Student: A tryptophan sits in a helix of our target, a DUF7674 family protein, at a site with both hydrophobic and charged side chains. How should I read changes to a nanobody aimed there?

Target sequence: MMEVLRGFVNKFRQCEFIRCGLEDEVEYWGEDIPVMLLFARIGREIVENFDKTPLETRRWIFSLIEEGMSDPDLNLQNHVATGLLEALDGSMKRDGYAMGDEISCQLGKQSQEYLVEWQKWSN

Starting nanobody: EVQLVESGGGLVQPGRSLTLSCAASGFTFSIDLMGWYRQAPGKQRELVAAIYGDYKEYADSVKGRFTISRDNAKNSIYLQMNSLRPEDTALYYCAAHLLAPGAGYWGQGTQVTVSS

The two are predicted to dock like this:
């Protein structure tokens, strides 16, 4: 269970700004940080660095997210959805953020469907 | 503003049980992950248990003995601690995490002492 989740998180470490963000979370909270917080940090880092991220890296990042949302392991899907995607959604809807529509357009089908339902449910 | 107030700590004998409570105020429904950490004298603070929706996570040292639960109607989380051992002696902190914008909050802590 935890091996699958941490393994998926580790795939994103090839992206430097994500790796640095994950390392900062672990430094602050400790090595045994709840894994959901790592998923949430990935979502926040994507939004904070989106305008500086090359197109090829954007495509790779969003394909990984969709891979997680399409994975038969429902525990992995739930962490991608409730951790990563909800944090991403919240971060891109903060005041003054301009790239929200662009991010939304690049999400895969499963991810977009999740956020449509999440937005109906969330305030 | 988020405020976390712990209660339920005390002195107990080994093998006994305690229930810790954490009352939260200022939360919106979007504050999603809460948990318990502990710090023993001379040691680093460590995660004990976390809860997010139906998801629960436990430190290996407490699995099978401790149970985290959450009552959204009371804005509270609990830690049921069974089969307490002297090594469980620590100051226990409630924590809350906002997943976006990515903020963390700590309570002041409640002391648990397990001694003969």
């Amino acid at each position: 269970m935890m091996e699958v989740l941490r393994g998926f998180v580790n795939k994103f470490r090839q992206c430097e700004f994500i790796r640095c963000g994950l390392e900062d979370e672990v430094e602050y909270w400790g090595e045994d940080i709840p894994v959901m917080l790592l998923f949430a940090r990935i979502g926040r880092e994507i939004v904070e660095n989106f305008d500086k991220t090359p197109l090829e890296t954007r495509r790779w990042i969003f394909s990984l997210i969709e891979e997680g949302m399409s994975d038969p392991d429902l525990n992995l899907q739930n962490h991608v959805a409730t951790g990563l995607l909800e944090a991403l959604d919240g971060s891109m809807k903060r005041d003054g953020y301009a790239m929200g529509d662009e991010i939304s357009c690049q999400l895969g089908k499963q991810s977009q469907e999740y956020l449509v339902e999440w937005q109906k449910w969330s305030n | 503003e988020v405020q976390l107030v712990e209660s339920g700590g005390g002195l107990v004998q080994p093998g006994r049980s305690l229930t810790l409570s954490c009352a939260a105020s200022g939360f919106t429904f979007s504050i999603d992950l809460m948990g318990w950490y502990r710090q023993a004298p001379g040691k680093q603070r460590e995660l004990v248990a976390a809860i997010y929706g139906d998801y629960k996570e436990y430190a290996d040292s407490v699995k099978g003995r401790f149970t985290i639960s959450r009552d959204n109607a009371k804005n509270s989380i609990y830690l049921q601690m069974n089969s307490l051992r002297p090594e469980d002696t620590a100051l226990y902190y409630c924590a809350a995490h906002l997943l976006a914008p990515g903020a963390g909050y700590w309570g002041q802590g409640t002391q648990v002492t397990v001694s003969s």

Tutor: Every structure and outcome here is a computed prediction, with no laboratory measurement behind it. That tryptophan is the target's W29, numbering each chain sequentially rather than by an antibody scheme. Each step is compared with the baseline, the best design so far.

Student: What does G104F do in the binder's CDR3?

Tutor: It is predicted to impair binding. The glycine only grazes the target's W29, and with phenylalanine the nanobody cannot be placed reliably, so there are no new contacts to explain the drop.

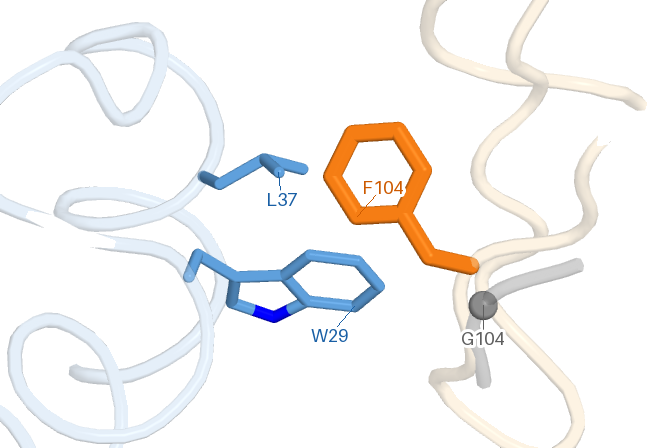
G104F beside target W29 and L37, with the old side chain gray, the new one orange and target residues blue. Here and below, any dashes link polar atoms that lie close in one sampled model; only those that persist from model to model count as bonds in the text.

Student: What about I31P in CDR1 together with H97V in CDR3?

Tutor: The pair ranks far higher and becomes the baseline. Neither residue at 31 keeps a steady hold on the target, while valine at 97 lies against target W29 and L37, as histidine did. Binder Y37 gains a hydrogen bond to the W29 backbone, and binder Y55 gains one to target N78. A compact nonpolar residue may suit this patch, but this step cannot separate the two mutations.

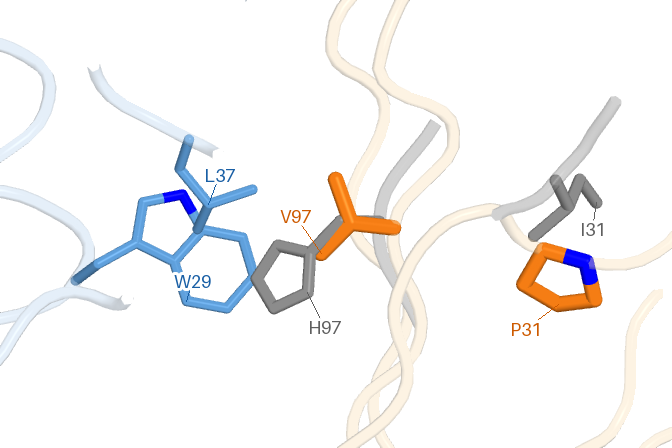
H97V and I31P, with target W29 and L37.

Student: And Y52I in CDR2?

Tutor: Predicted affinity falls, so tyrosine stays. Isoleucine keeps the contact with target M36 and adds T82, but binder L33 leaves target P34 and binder Y55 leaves target N78. Whether those losses cause the fall is unclear.

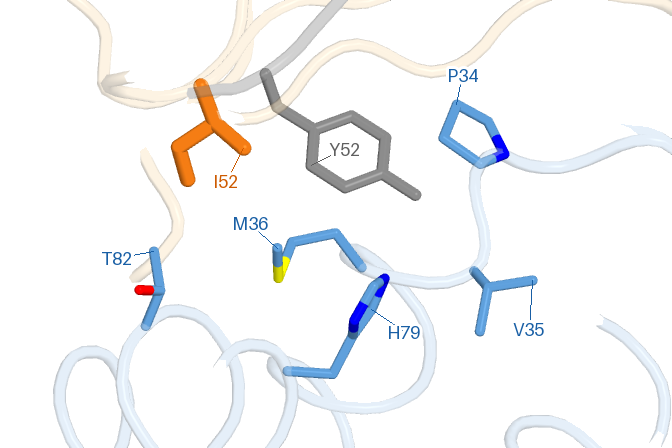
Y52I among target P34, V35, M36, H79 and T82.

Student: What if V97H restores the histidine?

Tutor: It ranks far lower, and valine is kept. Histidine still meets target W29 and L37, but the hydrogen bonds gained by binder Y37 and Y55 disappear. Since P31 remains in the binder, this isolates valine as important, perhaps because its smaller side chain lets the surrounding surface settle closer.

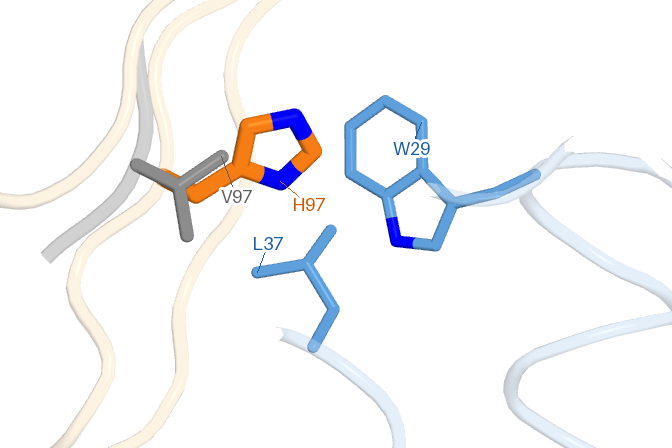
V97H next to target W29 and L37.

Student: How does Y52M fare?

Tutor: It ranks about level, leaving the baseline alone. Methionine touches target M36 and T82, and the same P34 and N78 contacts go as with isoleucine. Those losses alone therefore cannot explain isoleucine's result; a flexible chain may simply fit better than a branched one.

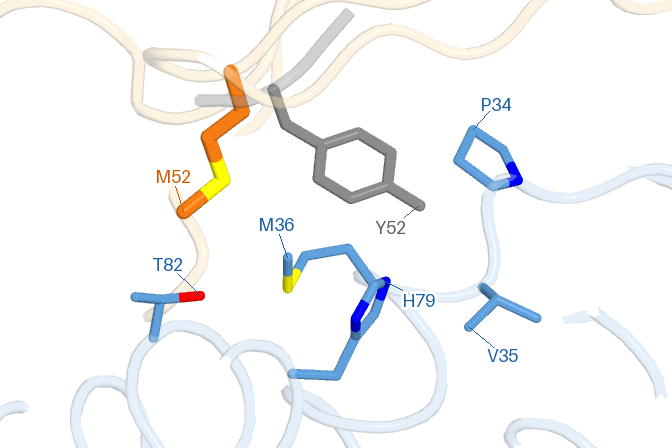
Y52M with target P34, V35, M36, H79 and T82.

Student: What happens with L99F in CDR3?

Tutor: It is predicted to improve binding and is carried forward. Leucine rests on target A40, with a backbone hydrogen bond to R44. Phenylalanine keeps both and also reaches target M36, L37 and G83, so the broad ring probably fills this nonpolar surface more completely.

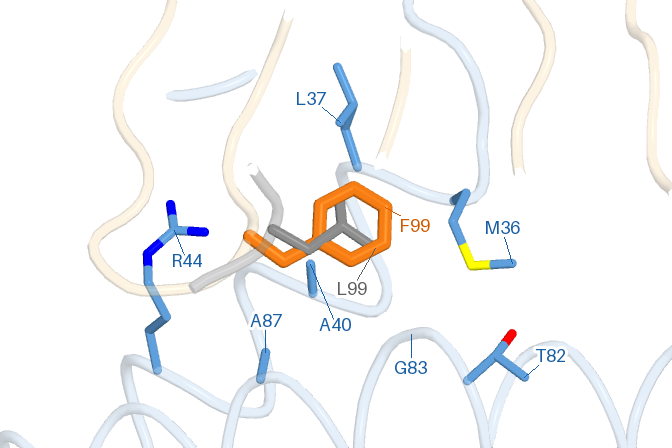
L99F amid target M36, L37, A40, R44, T82, G83 and A87.

Student: And next door, A100M?

Tutor: It underperforms in silico, so alanine stays. Alanine sits against target G90, whereas methionine lies on S91 and R94, and binder Y55 loses its hydrogen bond to target N78. A helical glycine allows close approach, which plausibly suits a small partner.

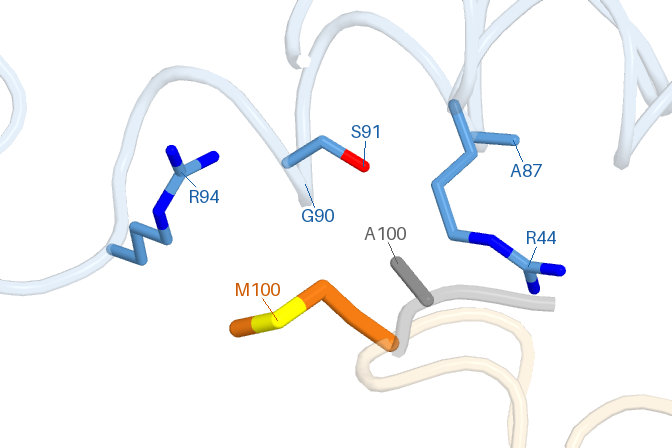
A100M near target R44, A87, G90, S91 and R94.

Student: What does G104Y give?

Tutor: Predicted affinity rises, making a new baseline. Where glycine only brushed target Y28 and W29, tyrosine packs against both and hydrogen-bonds to E25 and R44, although binder Y37 loses its bond to the W29 backbone. The hydroxyl may explain the contrast with phenylalanine, but that mutation was made on a different baseline, so the comparison is imperfect.

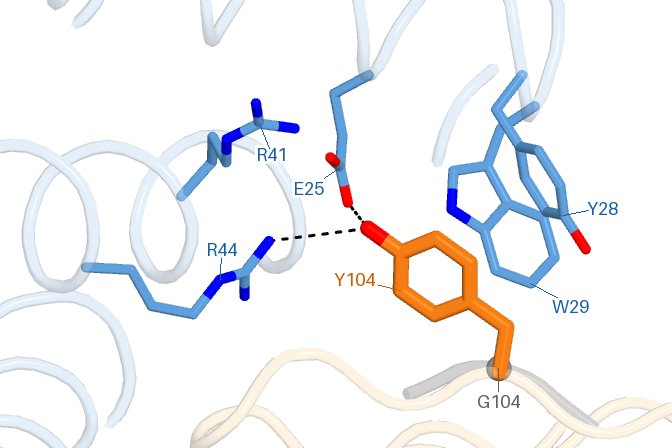
G104Y with target E25, Y28, W29, R41 and R44.

Student: What about F99G?

Tutor: It ranks far lower, and phenylalanine is retained. Glycine removes the ring covering target M36, L37, A40 and G83, and no dependable binding arrangement emerges. Lost packing and a floppier loop could both contribute.

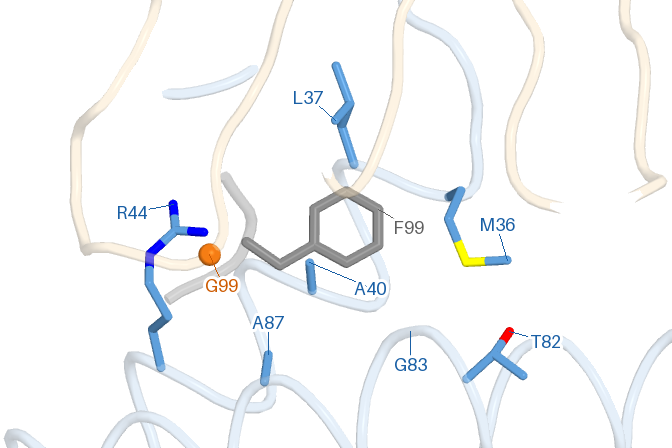
F99G overlaid on the earlier design's pose, with target M36, L37, A40, R44, T82, G83 and A87.

Student: How about L33M in CDR1?

Tutor: This variant is predicted to bind more weakly and is set aside. Methionine keeps leucine's contacts with target P34 and L37 and adds M36. However, binder Y55 loses hydrogen bonds to target N75 and N78, and binder Y52 shifts its packing from target H79 to T82. The longer chain may disturb CDR2.

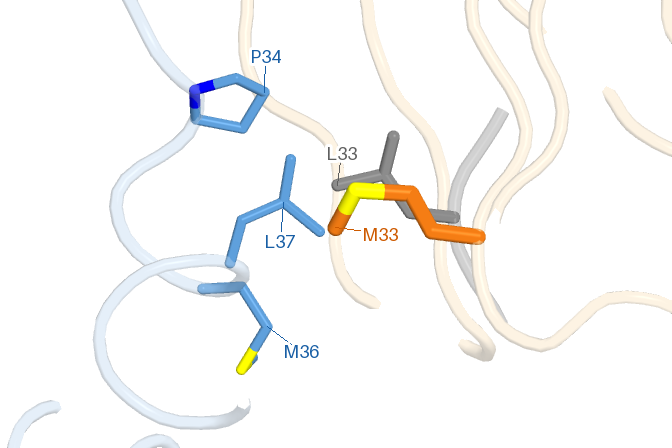
L33M beside target P34, M36 and L37.

Student: And V97Y?

Tutor: Predicted affinity falls sharply, so valine remains. Tyrosine keeps target L37 and gains a hydrogen bond to R44, but gives up W29, while binder Y55 loses its bonds to target N75 and N78. Together with histidine's result, this suggests that a ring is too bulky here.

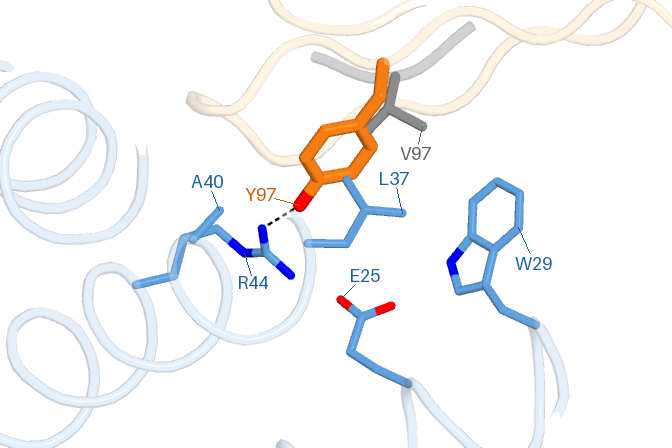
V97Y among target E25, W29, L37, A40 and R44.

Student: What does E57W do in CDR2?

Tutor: It is predicted to impair binding severely and is dropped. Glutamate lies against target M2 and P34 and hydrogen-bonds to the V35 backbone. Tryptophan yields no trustworthy placement; presumably its large ring cannot replace a carboxylate as a hydrogen-bond acceptor.

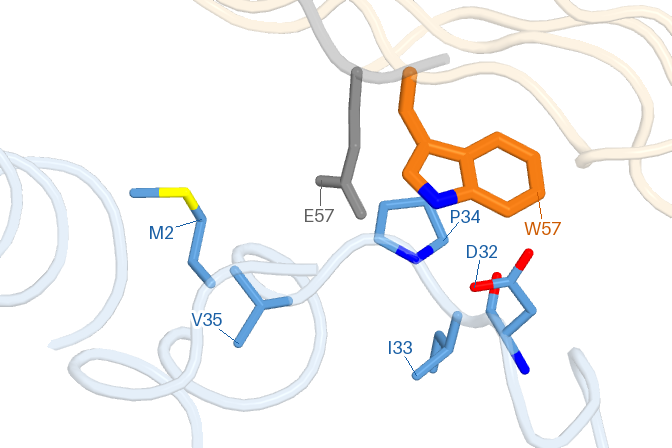
E57W with target M2, D32, I33, P34 and V35.

Student: What about Y55Q?

Tutor: Predicted affinity is essentially unchanged, and the baseline stands. Tyrosine hydrogen-bonds to target N75 and N78 and leans on N78 and H79. Glutamine keeps only the N75 bond, which suggests that the ring's contacts add little overall.

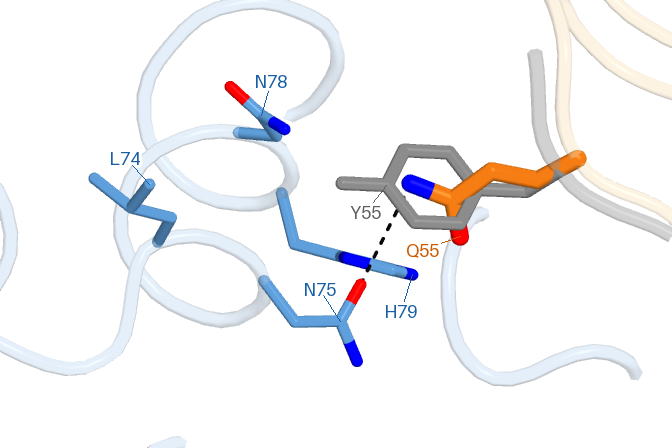
Y55Q near target L74, N75, N78 and H79.

Student: And the shorter Y55S?

Tutor: It also ranks about the same, so tyrosine stays. Serine merely skims target N78, without either hydrogen bond. That is a reason for caution in blaming earlier drops on the bonds that binder Y55 lost.

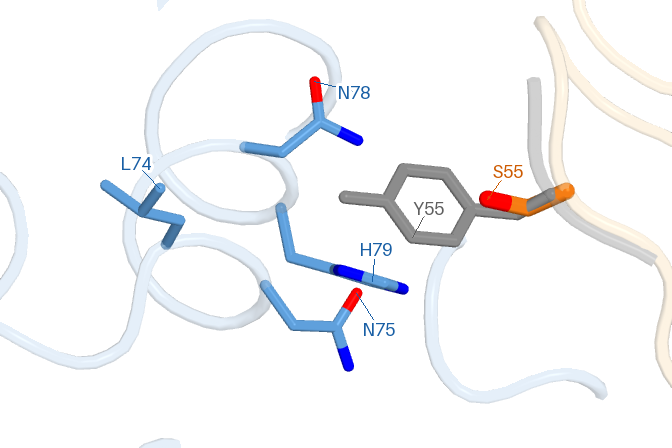
Y55S near target L74, N75, N78 and H79.

Student: What comes of G53S, also in CDR2?

Tutor: It outperforms the baseline in silico and replaces it. Glycine has no lasting target contact, and serine only just reaches target T82, while binder D32 ends up near the like-charged target E86. These contacts do not explain the gain, though serine might steady the loop.

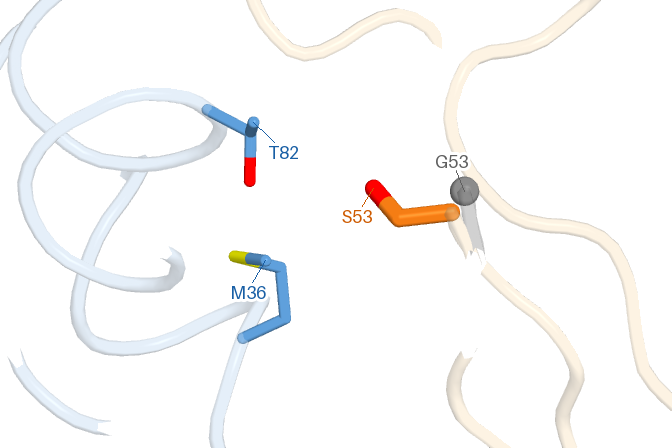
G53S beside target M36 and T82.

Student: How do Y52W and the CDR3 mutation G102E fare together?

Tutor: The pair is predicted to bind much more weakly, and neither is kept. Tryptophan still touches target M36 and H79 but lacks tyrosine's hydrogen bond to H79. Where glycine hardly met target R44, glutamate forms a salt bridge with it, yet also approaches the target's negative E25. Bulk at 52, repulsion at 102 or both could be responsible.

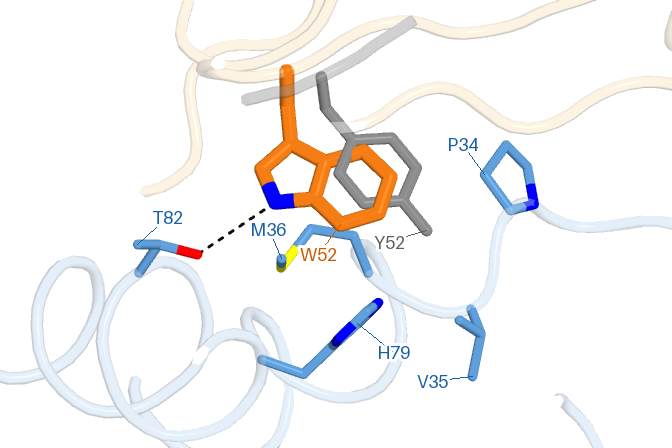
Y52W with target P34, V35, M36, H79 and T82.

Student: And A103D in CDR3?

Tutor: The ranking holds about even, and alanine stays. Neither residue makes a consistent target contact, which probably explains why the added charge matters little.

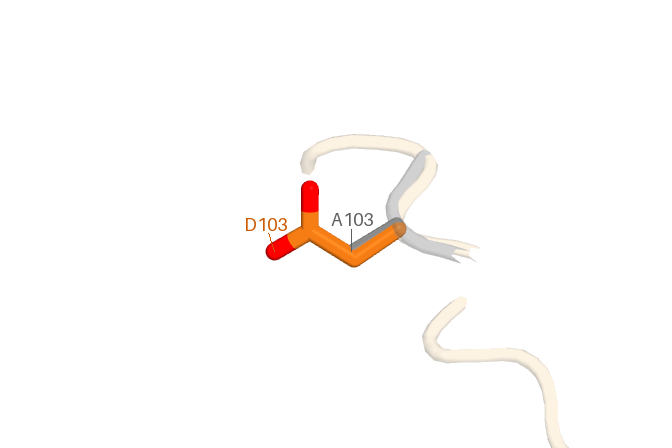
A103D, with no target residue close enough to draw.

Student: Which design ranks highest overall?

Tutor: The one carrying I31P, G53S, H97V, L99F and G104Y. It is predicted to bind far more tightly than the start, with a confidently modelled interface.

Its sequence: EVQLVESGGGLVQPGRSLTLSCAASGFTFSPDLMGWYRQAPGKQRELVAAIYSDYKEYADSVKGRFTISRDNAKNSIYLQMNSLRPEDTALYYCAAVLFAPGAYYWGQGTQVTVSS

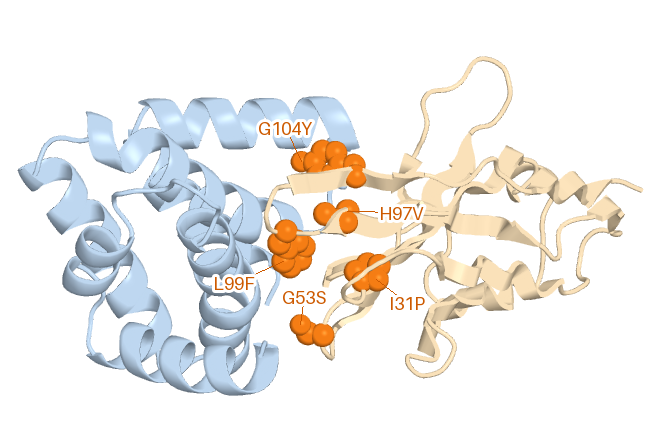
The whole final complex, with the target pale blue, the binder pale orange and side chains that differ from the start as orange spheres.

Student: So what does this target want from a binder?

Tutor: The predictions favor closely fitted nonpolar packing around the target's W29, M36 and L37. In the binder, that means a compact valine at 97, a broad phenylalanine at 99, and a tyrosine at 104 that covers target Y28 and W29 while bonding to E25 and R44. Framework Y37 and W106 also flank the target's tryptophan.

They also favor keeping binder L33 against target P34 and L37, a small residue at 100 against target G90, and glutamate at 57 by the target's V35 backbone. Serine is preferred to glycine at binder position 53, and 52 accepts tyrosine or methionine, while 55 and 103 tolerate the substitutions tried.

They disfavor rings at 97, glycine at 99, tryptophan at 57, methionine at 33 or 100, isoleucine at 52, and Y52W paired with G102E. Several of those add contacts and still rank lower, so fit appears to matter more than reach.